Biochemist: The target is a lipocalin from Rhipicephalinae, a group of hard ticks. Where does our minibinder sit on it?

Structural biologist: Across a set of strands and their neighboring loops, a surface mixing aromatic and charged side chains. Structures and outcomes here are all computed, and no effect on binding has been tested experimentally.

Biochemist: Here is the target sequence: MSLQTFILVLGIFIRVNEAANPNILEALNTTERIYVYSTSQSIANNSCAYYRYYNISCPHYYCFYNVRYYSLDETGQKKKGQWHYGELQDPCRRANYTNNACLLRMDTSNFSVTQKVDEPERRVLMSWNKQAGCGVFVRLDRDKKVGCEVHVRHSTLKKNDSIYCDDDFKKYCEDDTRILQYTANCT

And the starting binder: QMSEIEFDEKAEKIFEEFEKELEESLSKNPGLSKEERREIHREHYKKALKRLDKLDDEFDDED

The first step edits binder helix 1 with D8S. What happens?

Structural biologist: It scores below the start. D8 forms a salt bridge with target R52, whereas the short, neutral serine finds no lasting partner, and the binder shifts. That charge pair probably helps position the helix, so D8 stays.

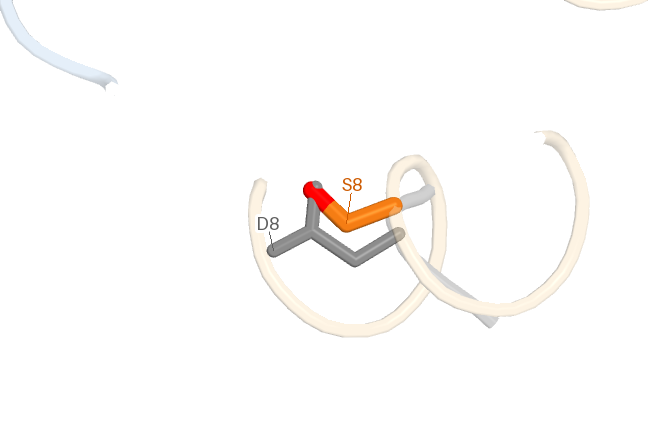
D8S, with the old binder laid onto the new pose and no target residue near enough to draw; close-ups show old side chains gray, new ones orange and target residues blue. Here and below, any dashes link polar atoms that lie close in one sampled model; the text counts only contacts that most of the models share.

Biochemist: What about E19Q, L32Y, K34R and H41S together?

Structural biologist: This set scores above the start and becomes the parent sequence, the best so far, on which further edits are made. In helix 2, R34 trades lysine's contact with target Y62 for a salt bridge to target E87, despite lying against the like-charged R93. S41 keeps histidine's hydrogen bond to target Y85 and touches Y62 instead of F64. Q19 loses a hydrogen bond to target N55, and loop position 32 makes no stable contact either way. This step alone cannot assign the credit.

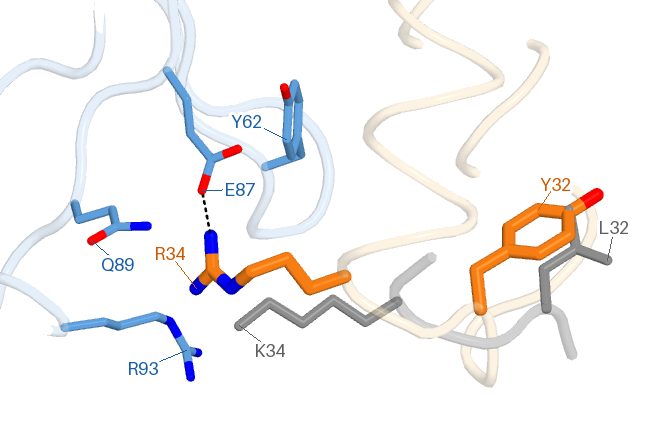
K34R and L32Y, with target Y62, E87, Q89 and R93.

Biochemist: And L22W, K50V, L52W and D61Y?

Structural biologist: They score far below the parent sequence. W22 adds target S57 to leucine's contacts with P59 and F64, and W52 still meets target W83. Position 50 stays out of contact, while binder D61 gives up its salt bridge to target K78. Helix 1 also loses contacts with target R52 and Y54, so the added bulk may disturb the fit.

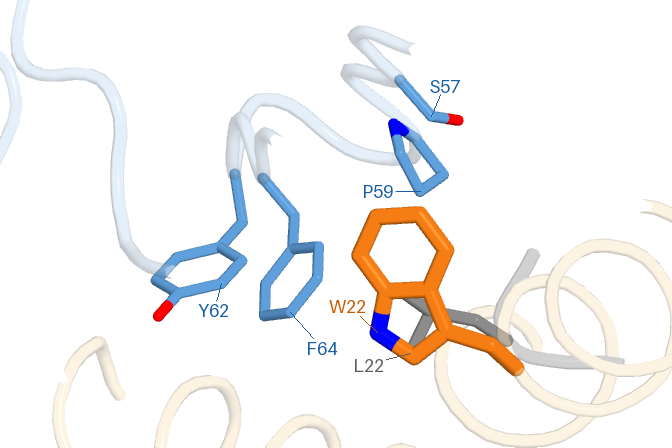
L22W, with target S57, P59, Y62 and F64.

Biochemist: Suppose R34K alone restores the lysine.

Structural biologist: The result is far below the parent sequence. Lysine makes a backbone hydrogen bond with target Y62 but loses E87 and R93, and helix 1 loses contacts with target P59 and H60. Arginine itself matters here, perhaps because its broad, flat guanidinium can both pair with an acid and lie against another arginine.

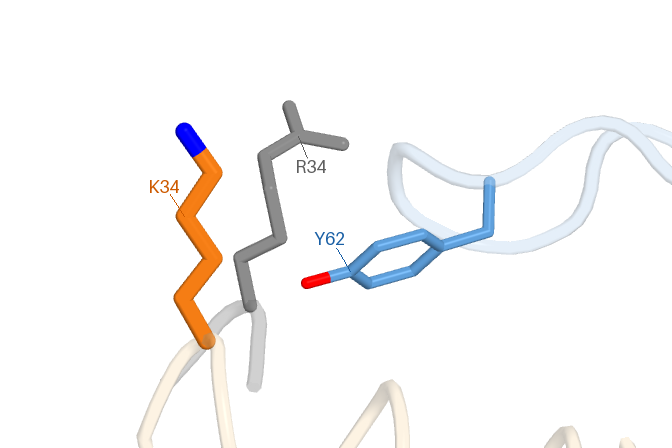
R34K beside target Y62, with the old binder laid onto the new pose.

Biochemist: How does A11V fare?

Structural biologist: Far below the parent sequence. Both side chains touch target Y54 and W83, but with valine the binder moves, parting its F15 from target W83 and its L22 from target F64. I infer that there is little room for a branched side chain between those rings.

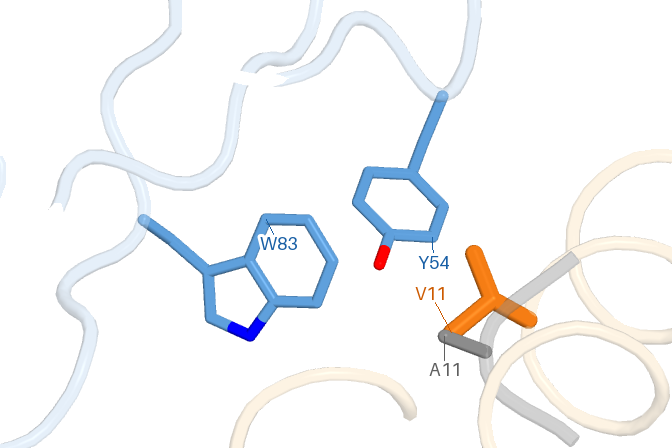
A11V, with target Y54 and W83.

Biochemist: Take L49S, K50A, L52I and D56E, all in helix 2.

Structural biologist: That variant scores far below the parent sequence, and the model cannot place it reliably. In the parent sequence, L49, L52 and D56 all touch target W83, D56 also pairs with target R68, and K50 has no partner. Disturbing that cluster is a plausible cause, but there are no trustworthy new contacts to check.

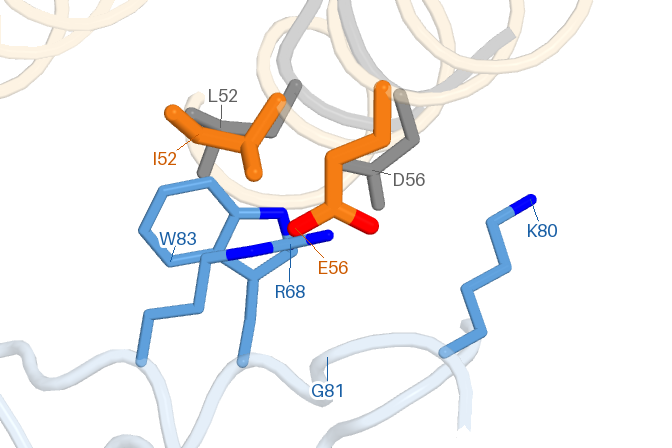
D56E and L52I laid onto the earlier design's pose, with target R68, K80, G81 and W83.

Biochemist: What does E12Y do?

Structural biologist: It scores above the parent sequence and is carried forward. Glutamate's salt bridge to target R52 gives way to a tyrosine resting against target Y54. Covering that aromatic surface seems worth more than the charge pair, possibly because binder D8 can still pair with R52.

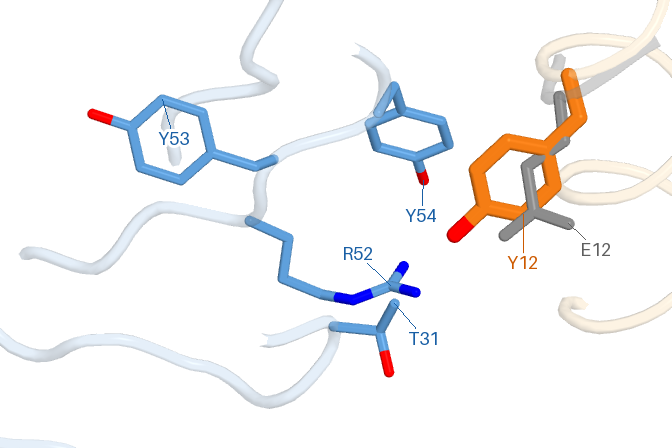
E12Y, with target T31, R52, Y53 and Y54.

Biochemist: Now F15Y, L22R, S41D and R42K?

Structural biologist: Together they land far below the parent sequence, which now includes Y12. Y15 keeps phenylalanine's contacts with target Y54, N66 and W83 and adds N55, and K42 still meets target F111. But R22 leaves target F64 for P59, and D41 loses the hydrogen bond to target Y85. New charges beside aromatic rings may be costly, though no single edit can be blamed.

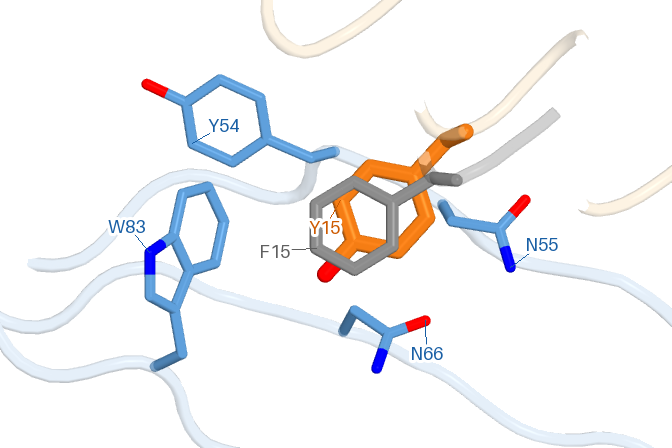
F15Y, with target Y54, N55, N66 and W83.

Biochemist: And K46A by itself?

Structural biologist: It scores about level with the parent sequence and is not adopted. Lysine's contact with target F111 disappears, apparently at little cost. Binder R34 also loses its bridge to target E87, so that bridge alone may not explain the arginine's value.

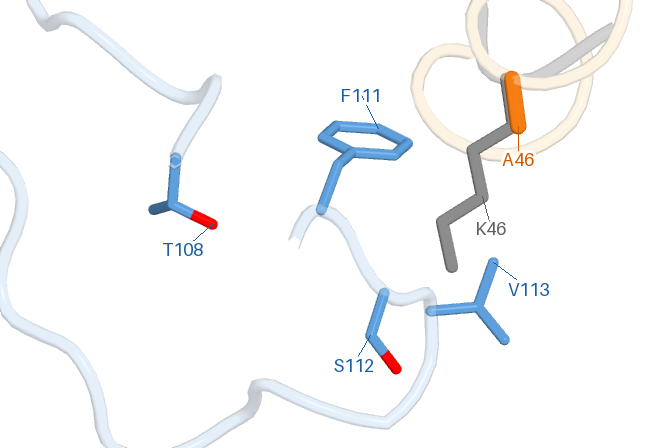
K46A, with target T108, F111, S112 and V113.

Biochemist: Where do F7W, S27A, L52K and D63G leave us?

Structural biologist: Far below the parent sequence, without a dependable placement on the target. Beforehand, F7 lies against target R68 and W83, L52 against W83 and S27 against target H60, while D63 only grazes target K78. A larger ring and a new charge could both be awkward beside W83, but that is conjecture.

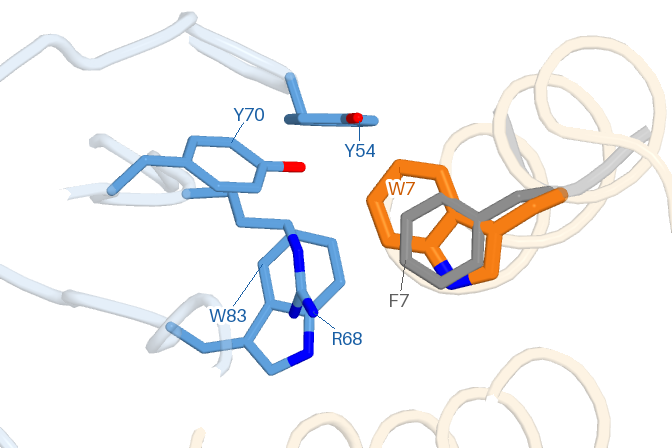
F7W laid onto the earlier design's pose, with target Y54, R68, Y70 and W83.

Biochemist: Consider D8S, Y12L, R37D and L49A.

Structural biologist: These score below the parent sequence, and the binder shifts. S8 and L12 both still reach target Y54, but position 8 again loses its bridge to target R52. D37 trades arginine's contacts with target Y62 and the H60 backbone for the H60 side chain and Y61 backbone. A49 no longer reaches target W83. The shorter side chains may simply hold the site less well.

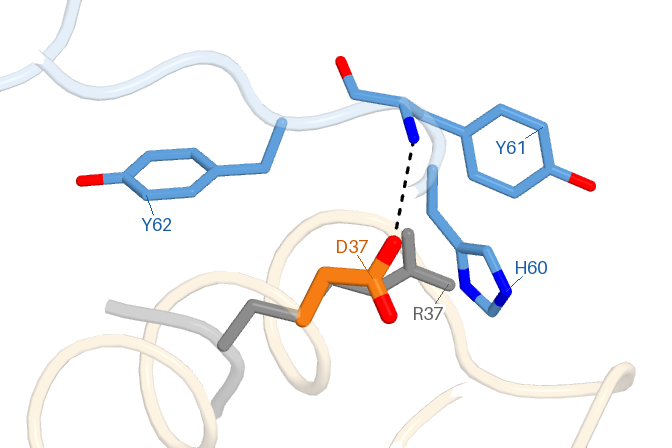
R37D, with target H60, Y61 and Y62.

Biochemist: How about Y12Q, Q19E, R37E and D56S?

Structural biologist: The combination comes in below the parent sequence. Q12 only skims target Y54. E19 keeps the hydrogen bond to target N55 but loses S57 and F64. E37 touches target H60, giving up the backbone hydrogen bond and Y62. S56 hydrogen-bonds to target R68 and W83 but cannot form aspartate's salt bridge. Several modest losses could be adding up.

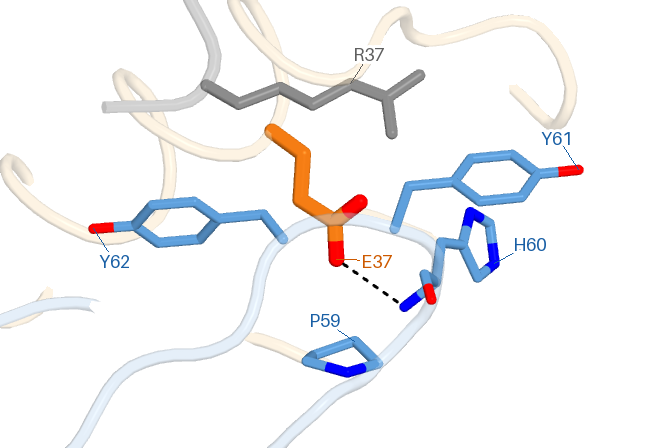
R37E, with target P59, H60, Y61 and Y62.

Biochemist: And F7L, R42G, Y45S and D60Y?

Structural biologist: The score drops far below that of the parent sequence. L7 loses target R68 and W83, G42 hardly reaches target F111, and S45 keeps target Y85 but loses T108. Binder position 60 touches target K80 either way. Shrinking three large side chains probably leaves gaps, and glycine may also loosen helix 2.

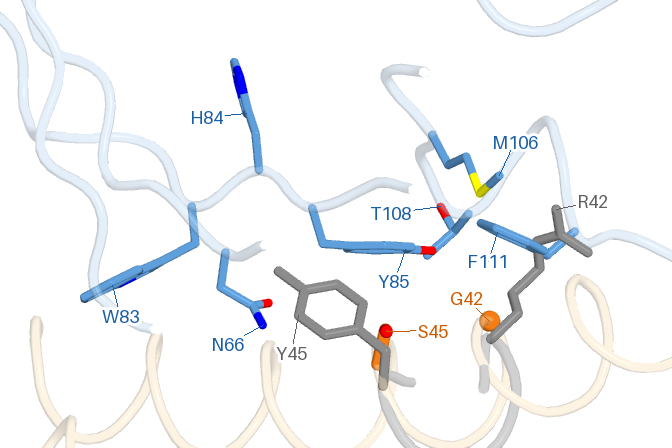
R42G and Y45S, with target N66, W83, H84, Y85, M106, T108 and F111.

Biochemist: What comes of D8N, S27Q, Y45F and L49M?

Structural biologist: A design scoring below the parent sequence. N8 still touches target R52 and Y54 but lacks the charge for a salt bridge, like both S8 variants. Q27 loses target H60, F45 keeps target Y85 while swapping T108 for N66, and M49 stays on target W83. The missing charge is one suspect among several.

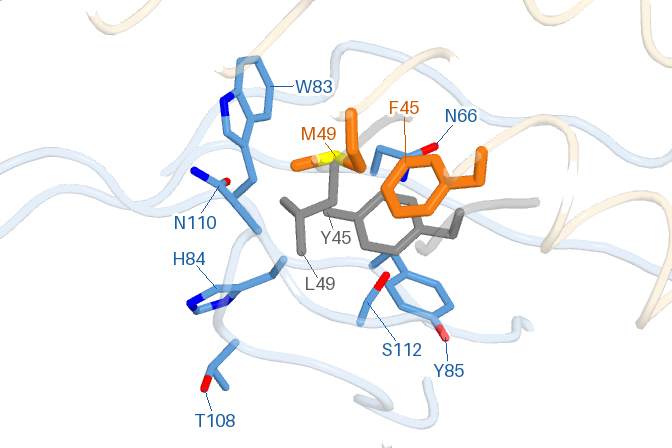
Y45F and L49M, with target N66, W83, H84, Y85, T108, N110 and S112.

Biochemist: Then Y45K alone?

Structural biologist: It scores far below the parent sequence. Lysine still touches target Y85 and gains a salt bridge to target D107, but loses T108, and binder Q19 and R34 lose polar contacts too. A flexible, charged chain seems a poor substitute for the ring, which fits the serine variant's large drop and the phenylalanine variant's smaller one.

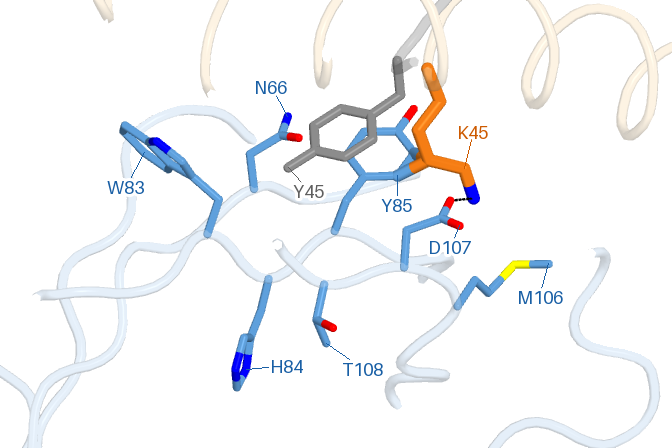
Y45K, with target N66, W83, H84, Y85, M106, D107 and T108.

Biochemist: What happens with F18G?

Structural biologist: That falls below the parent sequence. F18 nestles against target F64 and Y85, while glycine touches neither. The binder shifts, and its L22 also leaves F64. The likely costs are an unfilled hydrophobic space and a more flexible helix 1.

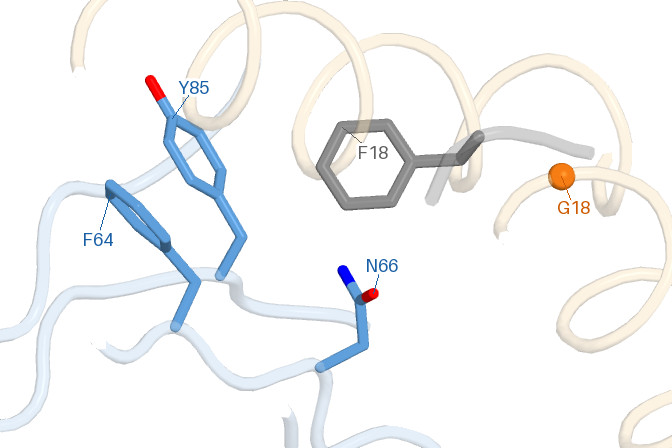
F18G, with target F64, N66 and Y85.

Biochemist: And K46P?

Structural biologist: It roughly ties with the parent sequence, which we keep. Proline touches target F111 as lysine does, and binder Y45 now joins it there. Proline usually strains a helix, and the contacts don't explain why it is tolerated, but the alanine result also suggests an undemanding position.

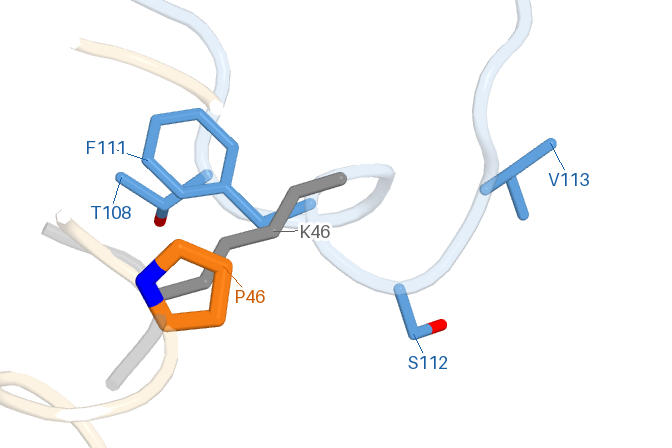
K46P, with target T108, F111, S112 and V113.

Biochemist: Which design is best overall?

Structural biologist: The one carrying E12Y, E19Q, L32Y, K34R and H41S. It scores far above the start, and its interface is predicted with confidence.

Its sequence is: QMSEIEFDEKAYKIFEEFQKELEESLSKNPGYSREERREISREHYKKALKRLDKLDDEFDDED

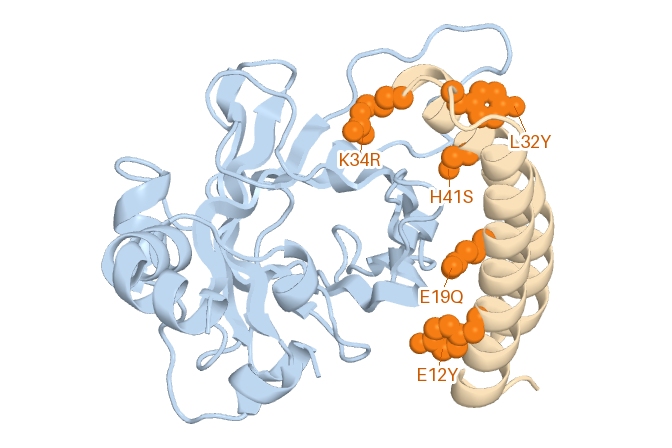
The whole final complex, with the target pale blue, the binder pale orange and side chains that differ from the start as orange spheres.

Biochemist: So what does this target want from a binder?

Structural biologist: The predictions favor close coverage of its aromatic residues, flanked by a few charge pairs. On binder helix 1, that means an acid at 8 for target R52, a small alanine at 11 between target Y54 and W83, tyrosine at 12 against Y54, and phenylalanine at 18 against target F64 and Y85. On helix 2, they favor arginine at 34 near target E87 and R93, and an aromatic ring at 45 against Y85.

With support only from combined edits, they also favor keeping binder F7, F15, L49 and L52 around target W83, Q19 and L22 near F64, R37 and S41 by Y62, and D56 paired with R68. Binder position 46 looks tolerant. The changes to avoid are neutralizing 8, branching at 11, stripping the ring from 18 or 45, and putting lysine at 34.